Designing a nanobody against RraB

The target is the ribonuclease E inhibitor RraB from Sphingomonadaceae: MVGAAVIDAVADVEIRWQSHVVTLFDENAEVLRGMRDRGVDLDVERTVDFSHIFPTERDAHNFIQACSKAGFAAVKTTVADMDDFDVTVSKAMTPSCVQISETEDLLGKLASRHNGRADGWGFWSN

Our starting nanobody, numbered sequentially along its chain, is: EVQLVESGGGVVQPGGSLRLSCVASRITISNNYMAWYRQTPGNQRDWLATIFDDGSTNYADSVKGRFTVSRDNAKNTVYLQMNSLRPEDTALYYCRDSDDDYWGQGTLVTVSS

The two are predicted to dock like this:
Amino acid sequence: MVGAAVIDAVADVEIRWQSHVVTLFDENAEVLRGMRDRGVDLDVERTVDFSHIFPTERDAHNFIQACSKAGFAAVKTTVADMDDFDVTVSKAMTPSCVQISETEDLLGKLASRHNGRADGWGFWSN
Amino acid sequence: EVQLVESGGGVVQPGGSLRLSCVASRITISNNYMAWYRQTPGNQRDWLATIFDDGSTNYADSVKGRFTVSRDNAKNTVYLQMNSLRPEDTALYYCRDSDDDYWGQGTLVTVSS
């Protein structure tokens, strides 16, 4: 029992990290299904915006620099709440669940290196 | 001192392939995101590809599908596999440690018949 409990705790931690990625995929699939049900054409290329929040302006700036070095276009956006700094990363794609979830995960990991976190995504559905 | 050393450049015919290597010394790159750039005379260095510490990648449109970046952390090395090479790929190729802003000296790739 003790050995099994220890193994379960370790496996649970690794599963939670992997389940976080799976959970993003499942959540995004539901969002995209809802968009399709509302008549949004998901088979055309869109500029998808990925939002990120940082506790300081320096962290946001460092994230923007990191994005540029990694080949992403990032811009700081204005926040009504003066305690947080937002950065939007925009990427052209056909908005599949795989592409959105992989991009969200990658940028979220990059943001966490600079004390930030992912804060959702979207695109204009003309 | 910290060094990034590129190798594997050379002369190749159009349609050919080359594999570039970038070996880091006096710095461990396993937790860093690494990138490849290239430069032609009189121009800025152009970003080509990035590989993150978890193996995720991002590519410039001009090389997507033809170039593949990879890493071997045990050898402290990053690779660029270049396929379907074109004359416009002729350039000096640089490795960059994007976290710490180190650059290599470059390796020359010439694509000509």
């Amino acid at each position: 029992m003790v050995g099994a409990a220890v193994i379960d705790a370790v496996a649970d931690v690794e599963i939670r990290w992997q389940s976080h990625v799976v959970t993003l995929f499942d959540e995004n699939a539901e969002v995209l299904r809802g968009m399709r049900d509302r008549g949004v054409d998901l088979d055309v290329e869109r500029t998808v915006d990925f939002s990120h929040i940082f506790p300081t302006e320096r962290d946001a700036h460092n994230f923007i620099q990191a994005c540029s070095k990694a080949g992403f276009a990032a811009v700081k956006t204005t926040v009504a709440d003066m305690d947080d700094f937002d950065v939007t990363v925009s990427k052209a794609m056909t908005p599949s669940c795989v592409q959105i979830s992989e991009t969200e995960d990658l940028l979220g990991k990059l943001a966490s290196r600079h004390n930030g976190r992912a804060d959702g995504w979207g695109f204009w559905s003309n | 001192e910290v060094q990034l050393v590129e190798s594997g450049g050379g002369v190749v015919q159009p349609g050919g392939s080359l594999r570039l290597s970038c070996v880091a010394s006096r710095i461990t790159i396993s937790n860093n995101y690494m990138a490849w750039y290239r430069q032609t005379p009189g121009n800025q260095r152009d970003w080509l590809a990035t590989i993150f510490d978890d193996g995720s990648t991002n590519y410039a449109d001009s090389v997507k599908g033809r170039f593949t970046v990879s890493r071997d952390n045990a050898k402290n090395t990053v690779y660029l596999q270049m396929n379907s090479l074109r004359p416009e790929d002729t350039a000096l190729y640089y490795c960059r440690d994007s976290d710490d802003d180190y650059w290599g000296q470059g390796t020359l790739v010439t694509v000509s018949s």

Every structure and effect here is a computer prediction, and none has been confirmed by experiment.

Mutant 1. We begin with Asp99→Asn in the binder's CDR3, where the aspartate forms a salt bridge with the target's Arg113. Under this swap, the interface is predicted to weaken. The mutant cannot be placed reliably on the target, so we can only suspect that the lost charge pair contributes. We keep the starting sequence as our working design.

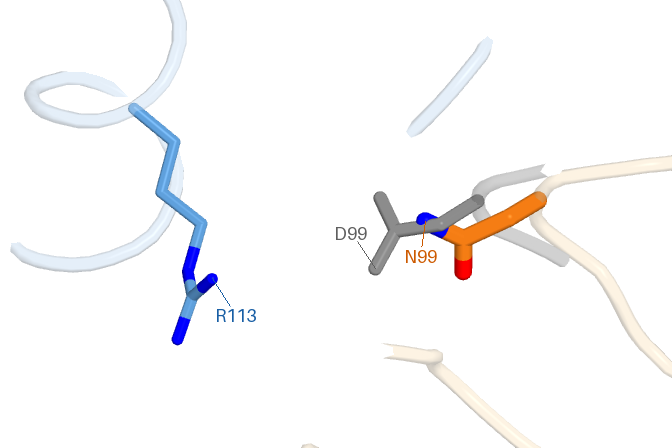
Asp99→Asn near Arg113, with the old side chain gray, the new one orange and target residues blue. Each close-up shows one of several predicted models, with close polar atoms joined by dashes; the text follows the consensus of the predictions, so the two can differ.

Mutant 2. Next is Ser56→Arg in CDR2, where the serine only grazes the target's Leu106. Taken alone, this mutant may well bind more tightly than the working design, the prediction says. The arginine lies against Leu106, hydrogen-bonds to the target's Glu102 backbone and pairs with its Asp105. That reach plausibly outweighs a like charge nearby, the target's Lys109, and the loss of the bridge from binder Asp53 to Arg113. We carry Arg56 forward.

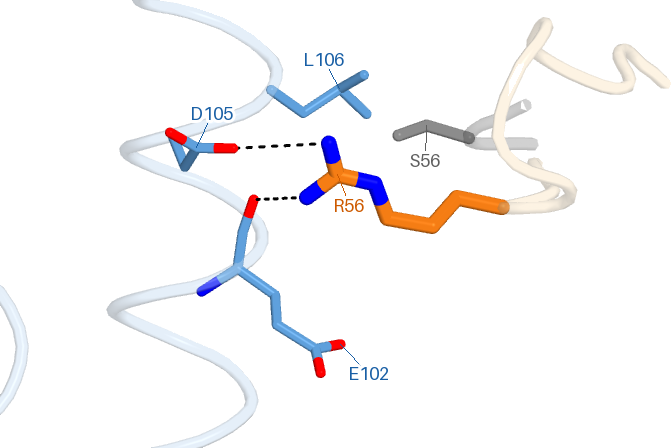
Ser56→Arg beside target Glu102, Asp105 and Leu106.

Mutant 3. Asn58→Val changes a CDR2 residue that hydrogen-bonds to the backbone of target Ala70 and Gly71 and rests on Phe72, where a helix gives way to a loop. With valine engineered in, the target is expected to find a looser partner. Valine still meets Phe72, but its hydrocarbon side chain cannot make hydrogen bonds, which probably costs it. Asn58 stays.

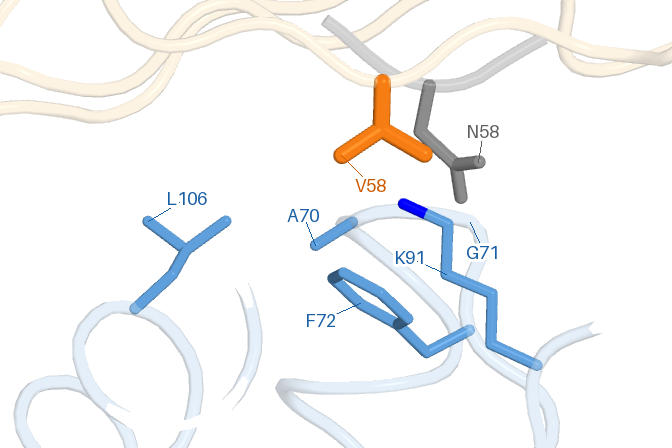
Asn58→Val with target Ala70, Gly71, Phe72, Lys91 and Leu106.

Mutant 4. Asn32→Asp adds a charge in CDR1, at a position with no consistent target contact. The modelled interface becomes neither stronger nor weaker. The aspartate finds no partner either, which is presumably why it matters so little. The working design is unchanged.

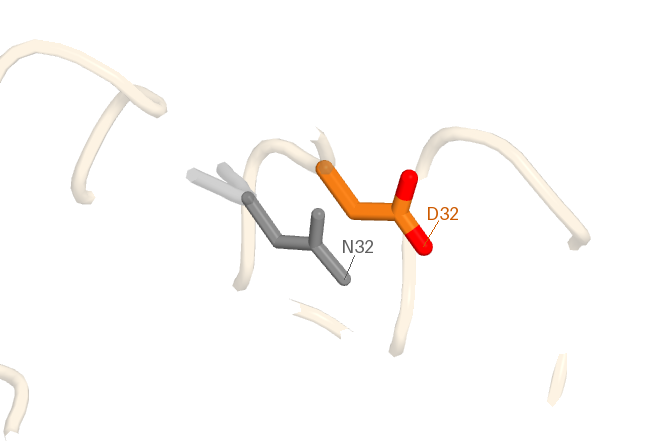
Asn32→Asp, with no target residue near enough to draw.

Mutant 5. Now a pair, Asn58→Arg/Asp101→Glu. Asn58 holds the backbone of Ala70 and Gly71, while Asp101 in CDR3 forms a salt bridge with the target's Lys69. This mutant is predicted to bind less tightly than the working design. Arg58 keeps the backbone bonds but comes close to the target's positive Lys91. Glu101 loses hold of Lys69, and the bridge from Asp99 to Arg113 also goes. Either swap could be responsible, and we keep neither.

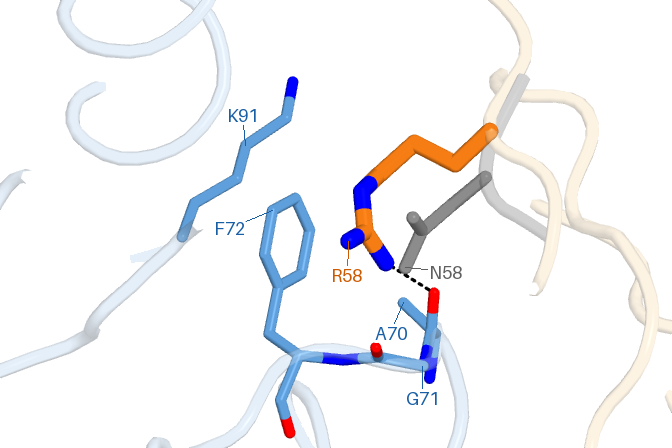
Asn58→Arg with target Ala70, Gly71, Phe72 and Lys91.

Mutant 6. In Tyr33→Pro/Arg56→Asp, the CDR1 tyrosine leans on target Leu110 and hydrogen-bonds to Arg113, while the arginine spans Glu102, Asp105 and Leu106. With both swaps, the target is expected to find a far looser partner. No dependable complex emerges. Proline removes the aromatic ring and constrains the backbone, and aspartate would face acidic neighbours, but we cannot separate these effects. Both are dropped.

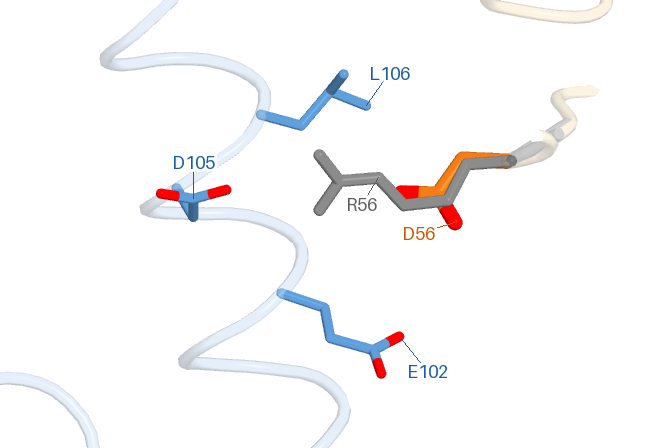
Arg56→Asp laid onto the earlier pose, near target Glu102, Asp105 and Leu106.

Mutant 7. Asp99→Thr again removes the charge that pairs with the target's Arg113. Under this swap, the predicted interface stays about as strong. Threonine only brushes Arg113, but the binder's Asp53 regains its salt bridge there and may compensate. So a charge at 99 is not always needed. With nothing gained, we keep Asp99.

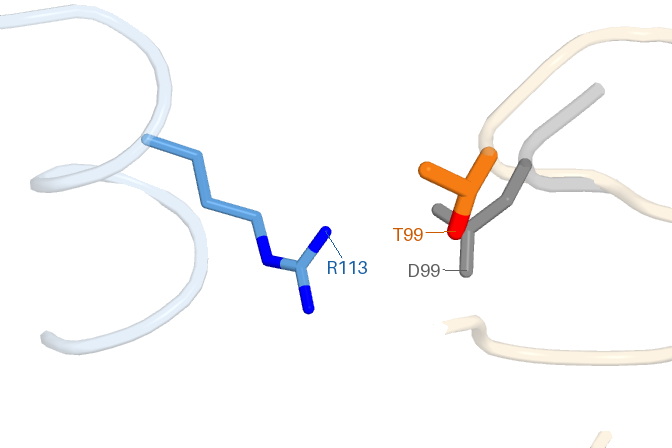
Asp99→Thr beside target Arg113.

Mutant 8. Asp101→Val replaces the acidic partner of the target's Lys69 with a hydrophobic residue. Taken alone, it may well bind less tightly, according to the prediction. Valine makes no lasting contact, and the binder also loses Asp99's bridge to Arg113 and Asn58's bond to Gly71. Aspartate seems to help settle this arrangement, so it stays.

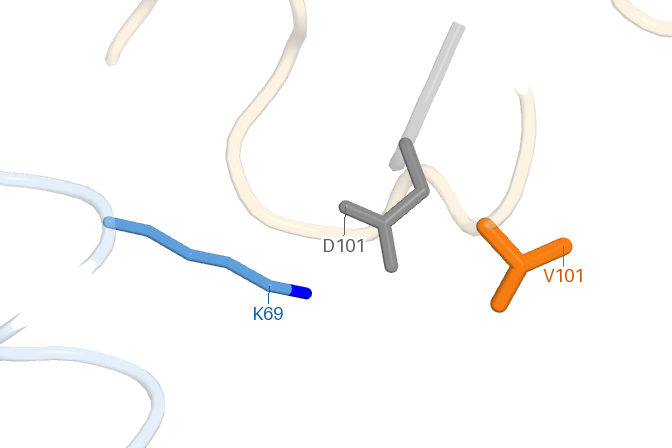
Asp101→Val beside target Lys69.

Mutant 9. Asn58→Ser shortens the side chain that meets target Ala70, Gly71 and Phe72. With serine built in, the target is expected to find a much looser partner. The binder's position becomes uncertain. Serine is polar, but perhaps too short both to reach the backbone and to cover Phe72. We keep the asparagine.

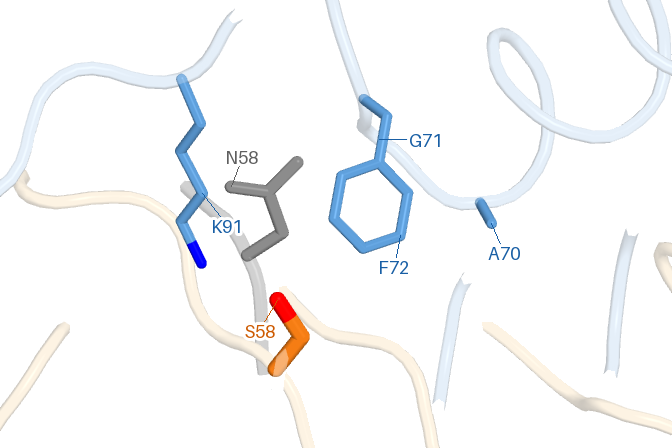
Asn58→Ser with target Ala70, Gly71, Phe72 and Lys91.

Mutant 10. Tyr33→His/Arg56→Thr revisits the tyrosine at target Leu110 and Arg113 and the arginine at Glu102, Asp105 and Leu106. Under these swaps, the computed interface becomes far weaker. There is no trustworthy structure to inspect. Both side chains shrink, so lost contact is plausible, though we cannot blame either alone. Neither is kept.

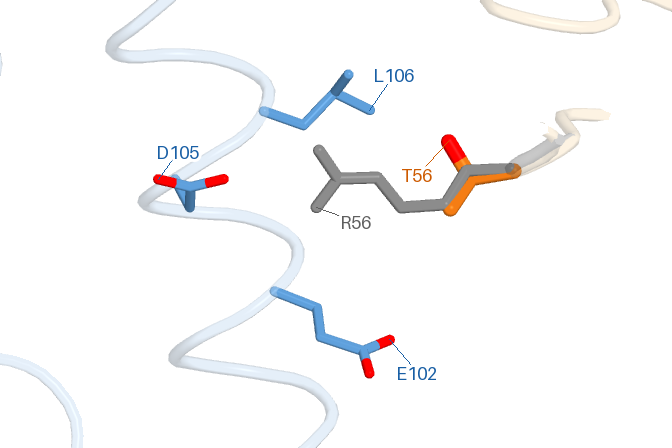
Arg56→Thr laid onto the earlier pose, near target Glu102, Asp105 and Leu106.

Mutant 11. Consider Thr50→Glu/Arg96→Leu. Thr50 in CDR2 sits against target Ala70 and hydrogen-bonds to its backbone, and Arg96 in CDR3 lies along Lys69 despite their like charges. This mutant is predicted to bind far less tightly than the working design. It has no convincing placement. A long, charged glutamate may fit badly against Ala70, but Leu96 could matter too, and we discard both.

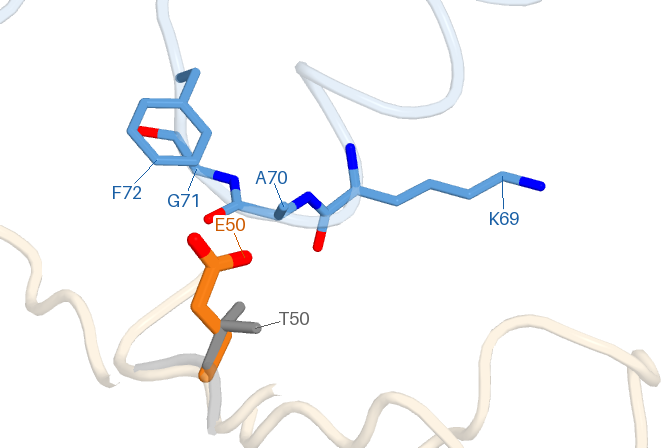
Thr50→Glu laid onto the earlier pose, with target Lys69, Ala70, Gly71 and Phe72.

Mutant 12. Thr50→Ser removes just a methyl group from that contact with Ala70. If we make this swap, the target is expected to find a far looser partner. Serine keeps both the contact and the hydrogen bond, although Asp101's bridge to Lys69 disappears. The methyl may help the fit, but these contacts do not explain so large a drop. Thr50 stays.

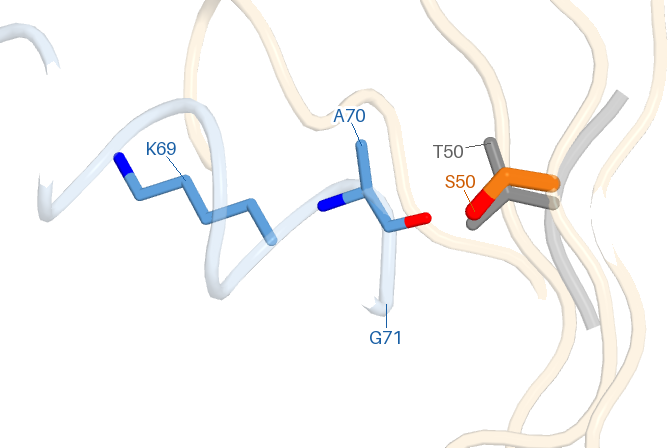
Thr50→Ser with target Lys69, Ala70 and Gly71.

Mutant 13. Phe52→Leu/Asn58→Gly changes the CDR2 ring that covers target Ala70, Phe72 and Leu106, along with the asparagine that bonds to Ala70 and Gly71. The modelled interface becomes much weaker, and the complex cannot be reliably positioned. Since shortening Asn58 was already costly, glycine is a reasonable suspect, but leucine's own effect is hidden. We take neither.

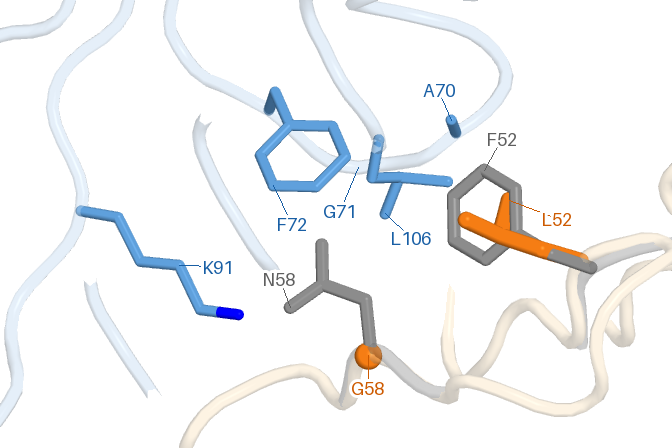
Phe52→Leu/Asn58→Gly laid onto the earlier pose, with target Ala70, Gly71, Phe72, Lys91 and Leu106.

Mutant 14. Thr50→Ala strips both the hydroxyl and the methyl from the residue facing Ala70. Taken alone, this mutant is predicted to bind less tightly. Alanine still touches Ala70 but loses the hydrogen bond. Serine kept that bond and fared worse, so threonine's branched shape may matter more than its hydroxyl. Again we keep Thr50.

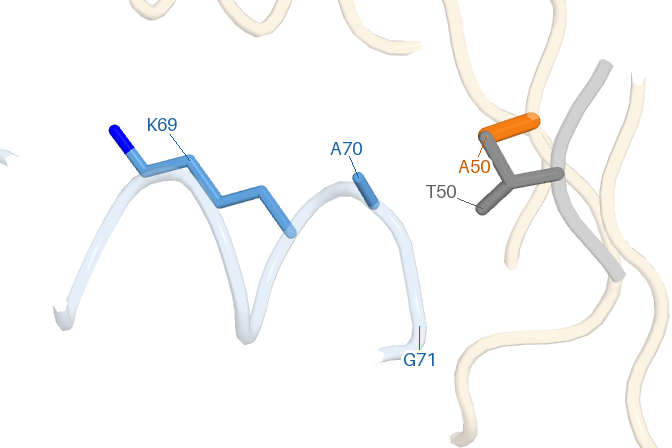
Thr50→Ala with target Lys69, Ala70 and Gly71.

Mutant 15. Ser98→Tyr puts a large ring in CDR3, where serine only skims the target's Lys69. With tyrosine there, the target is expected to find a looser partner. The ring lies against target Ala66, Lys69 and Ala70, and its residue hydrogen-bonds to the Ala66 backbone. Added contact is evidently no guarantee, and it leaves this result unexplained. Ser98 stays.

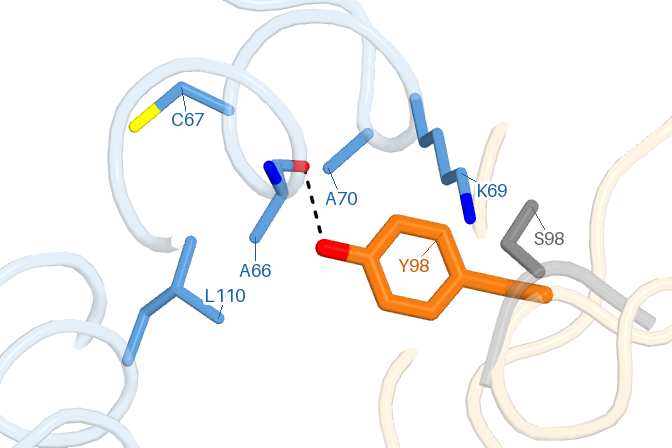
Ser98→Tyr with target Ala66, Cys67, Lys69, Ala70 and Leu110.

Mutant 16. Thr57→Val exchanges a hydroxyl for a methyl at a CDR2 position with no regular target contact. Under this swap, the interface is predicted to strengthen. Valine makes no steady contact either. The binder's Ser98 gains a backbone hydrogen bond to Lys69, while Thr50 and Arg56 lose their bonds to the target backbone and Phe52 leaves Phe72. The benefit is probably indirect, perhaps through the shape of CDR2. Val57 joins Arg56 in the working design.

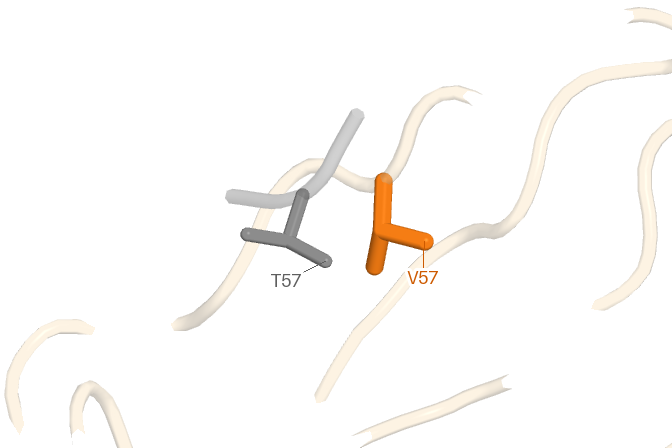
Thr57→Val, with no target residue near enough to draw.

Mutant 17. We try Asp99→Asn on this new background, where the aspartate still pairs with the target's Arg113. The mutant is predicted to bind far less tightly than the working design. Asparagine hardly reaches Arg113, and a new bridge from binder Asp54 to Lys109 apparently cannot compensate. Threonine may have been tolerated because Asp53 took over at Arg113, a gain we do not see here. Asp99 stays.

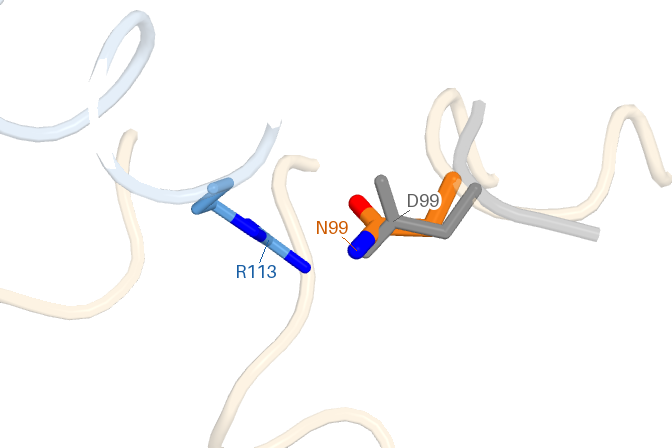
Asp99→Asn beside target Arg113.

Mutant 18. Asp99→Trp trades that same salt bridge for a bulky aromatic ring. With tryptophan engineered in, the target is expected to find a much looser partner. The predicted placement is unreliable, so crowding and an unpaired Arg113 are only guesses. We leave the working design alone.

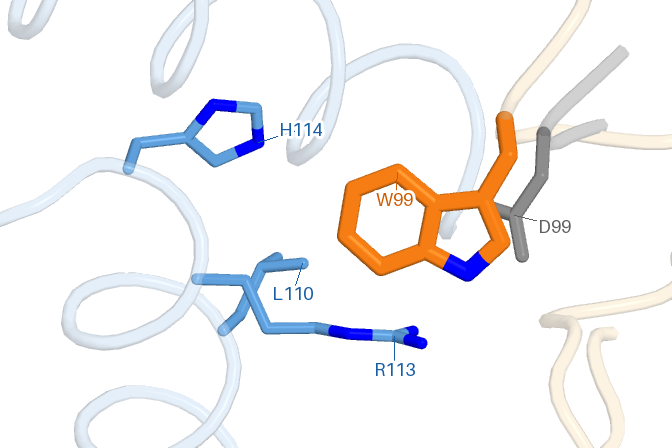
Asp99→Trp with target Leu110, Arg113 and His114.

Mutant 19. In Phe52→Leu/Arg56→Ser, the phenylalanine touches target Ala70 and Leu106, and the arginine pairs with Asp105 and rests on Leu106, close to Lys109. Under these swaps, the computed interface becomes stronger. The binder shifts: Leu52 reaches Leu110 as well as Ala70 and Leu106, and Ser56 stays on Leu106. The binder's Tyr33 moves from Leu110 and Arg113 to Lys69 and Ala70, and Thr50 regains its hydrogen bond. Smaller side chains may let CDR2 settle better while removing the repulsion from Lys109, though neither swap can claim the credit alone. We keep both.

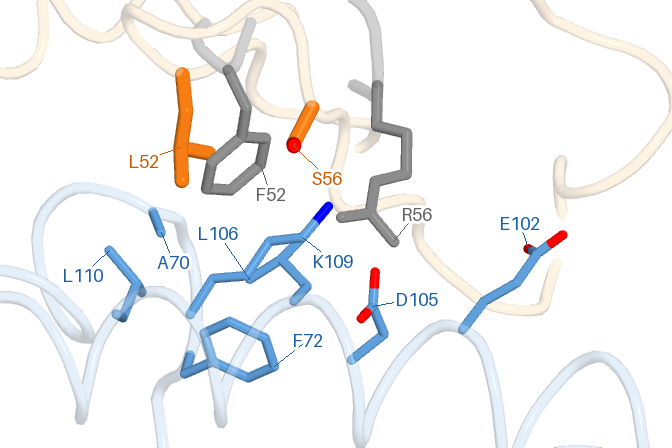
Phe52→Leu/Arg56→Ser with target Ala70, Phe72, Glu102, Asp105, Leu106, Lys109 and Leu110.

That mutant is our best overall, with a confidently modelled interface and far better predicted binding than the start. Because position 56 has returned to serine, it differs from the start only by Phe52→Leu/Thr57→Val.

The final sequence is: EVQLVESGGGVVQPGGSLRLSCVASRITISNNYMAWYRQTPGNQRDWLATILDDGSVNYADSVKGRFTVSRDNAKNTVYLQMNSLRPEDTALYYCRDSDDDYWGQGTLVTVSS

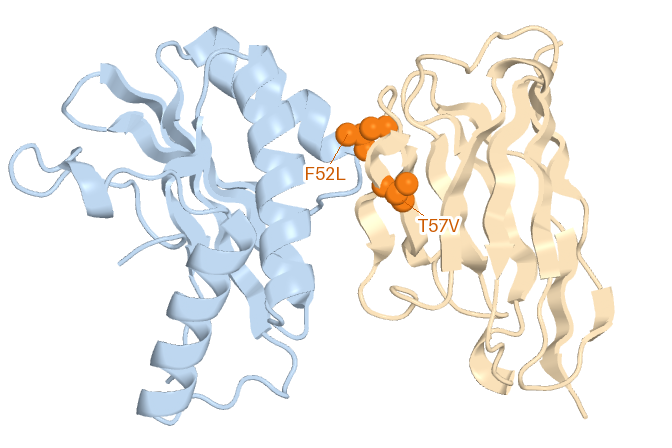
The final complex, with the target pale blue, the binder pale orange and the side chains that differ from the start as orange spheres.

So what does RraB want from a binder? The predictions favor an interface led by CDR2, with a hydrophobic residue at 52 covering the target's helical Ala70, Leu106 and Leu110. Leucine serves there alongside Ser56 and Val57, while Arg56 helped in an earlier setting. They favor threonine at 50 and asparagine at 58, each hydrogen-bonding to the Ala70 backbone, with Tyr33 and a small Ser98 against the target's Lys69.

The target's Arg113 appears to want an acidic partner, supplied in the final model by Asp53 and Asp54. Asp99 and Asp101 are not among that model's contacts, but they look worth keeping, since replacing them never helped. At the edge, the binder's Tyr59 backbone bonds to target Lys91, and framework Asp61 and Lys64 reach target Met93, Gln99 and Glu102.

The predictions argue against shrinking 50 or 58, making 58 hydrophobic, or adding bulky rings at 98 or 99. Replacing Tyr33 also looks risky, although it was only changed together with position 56.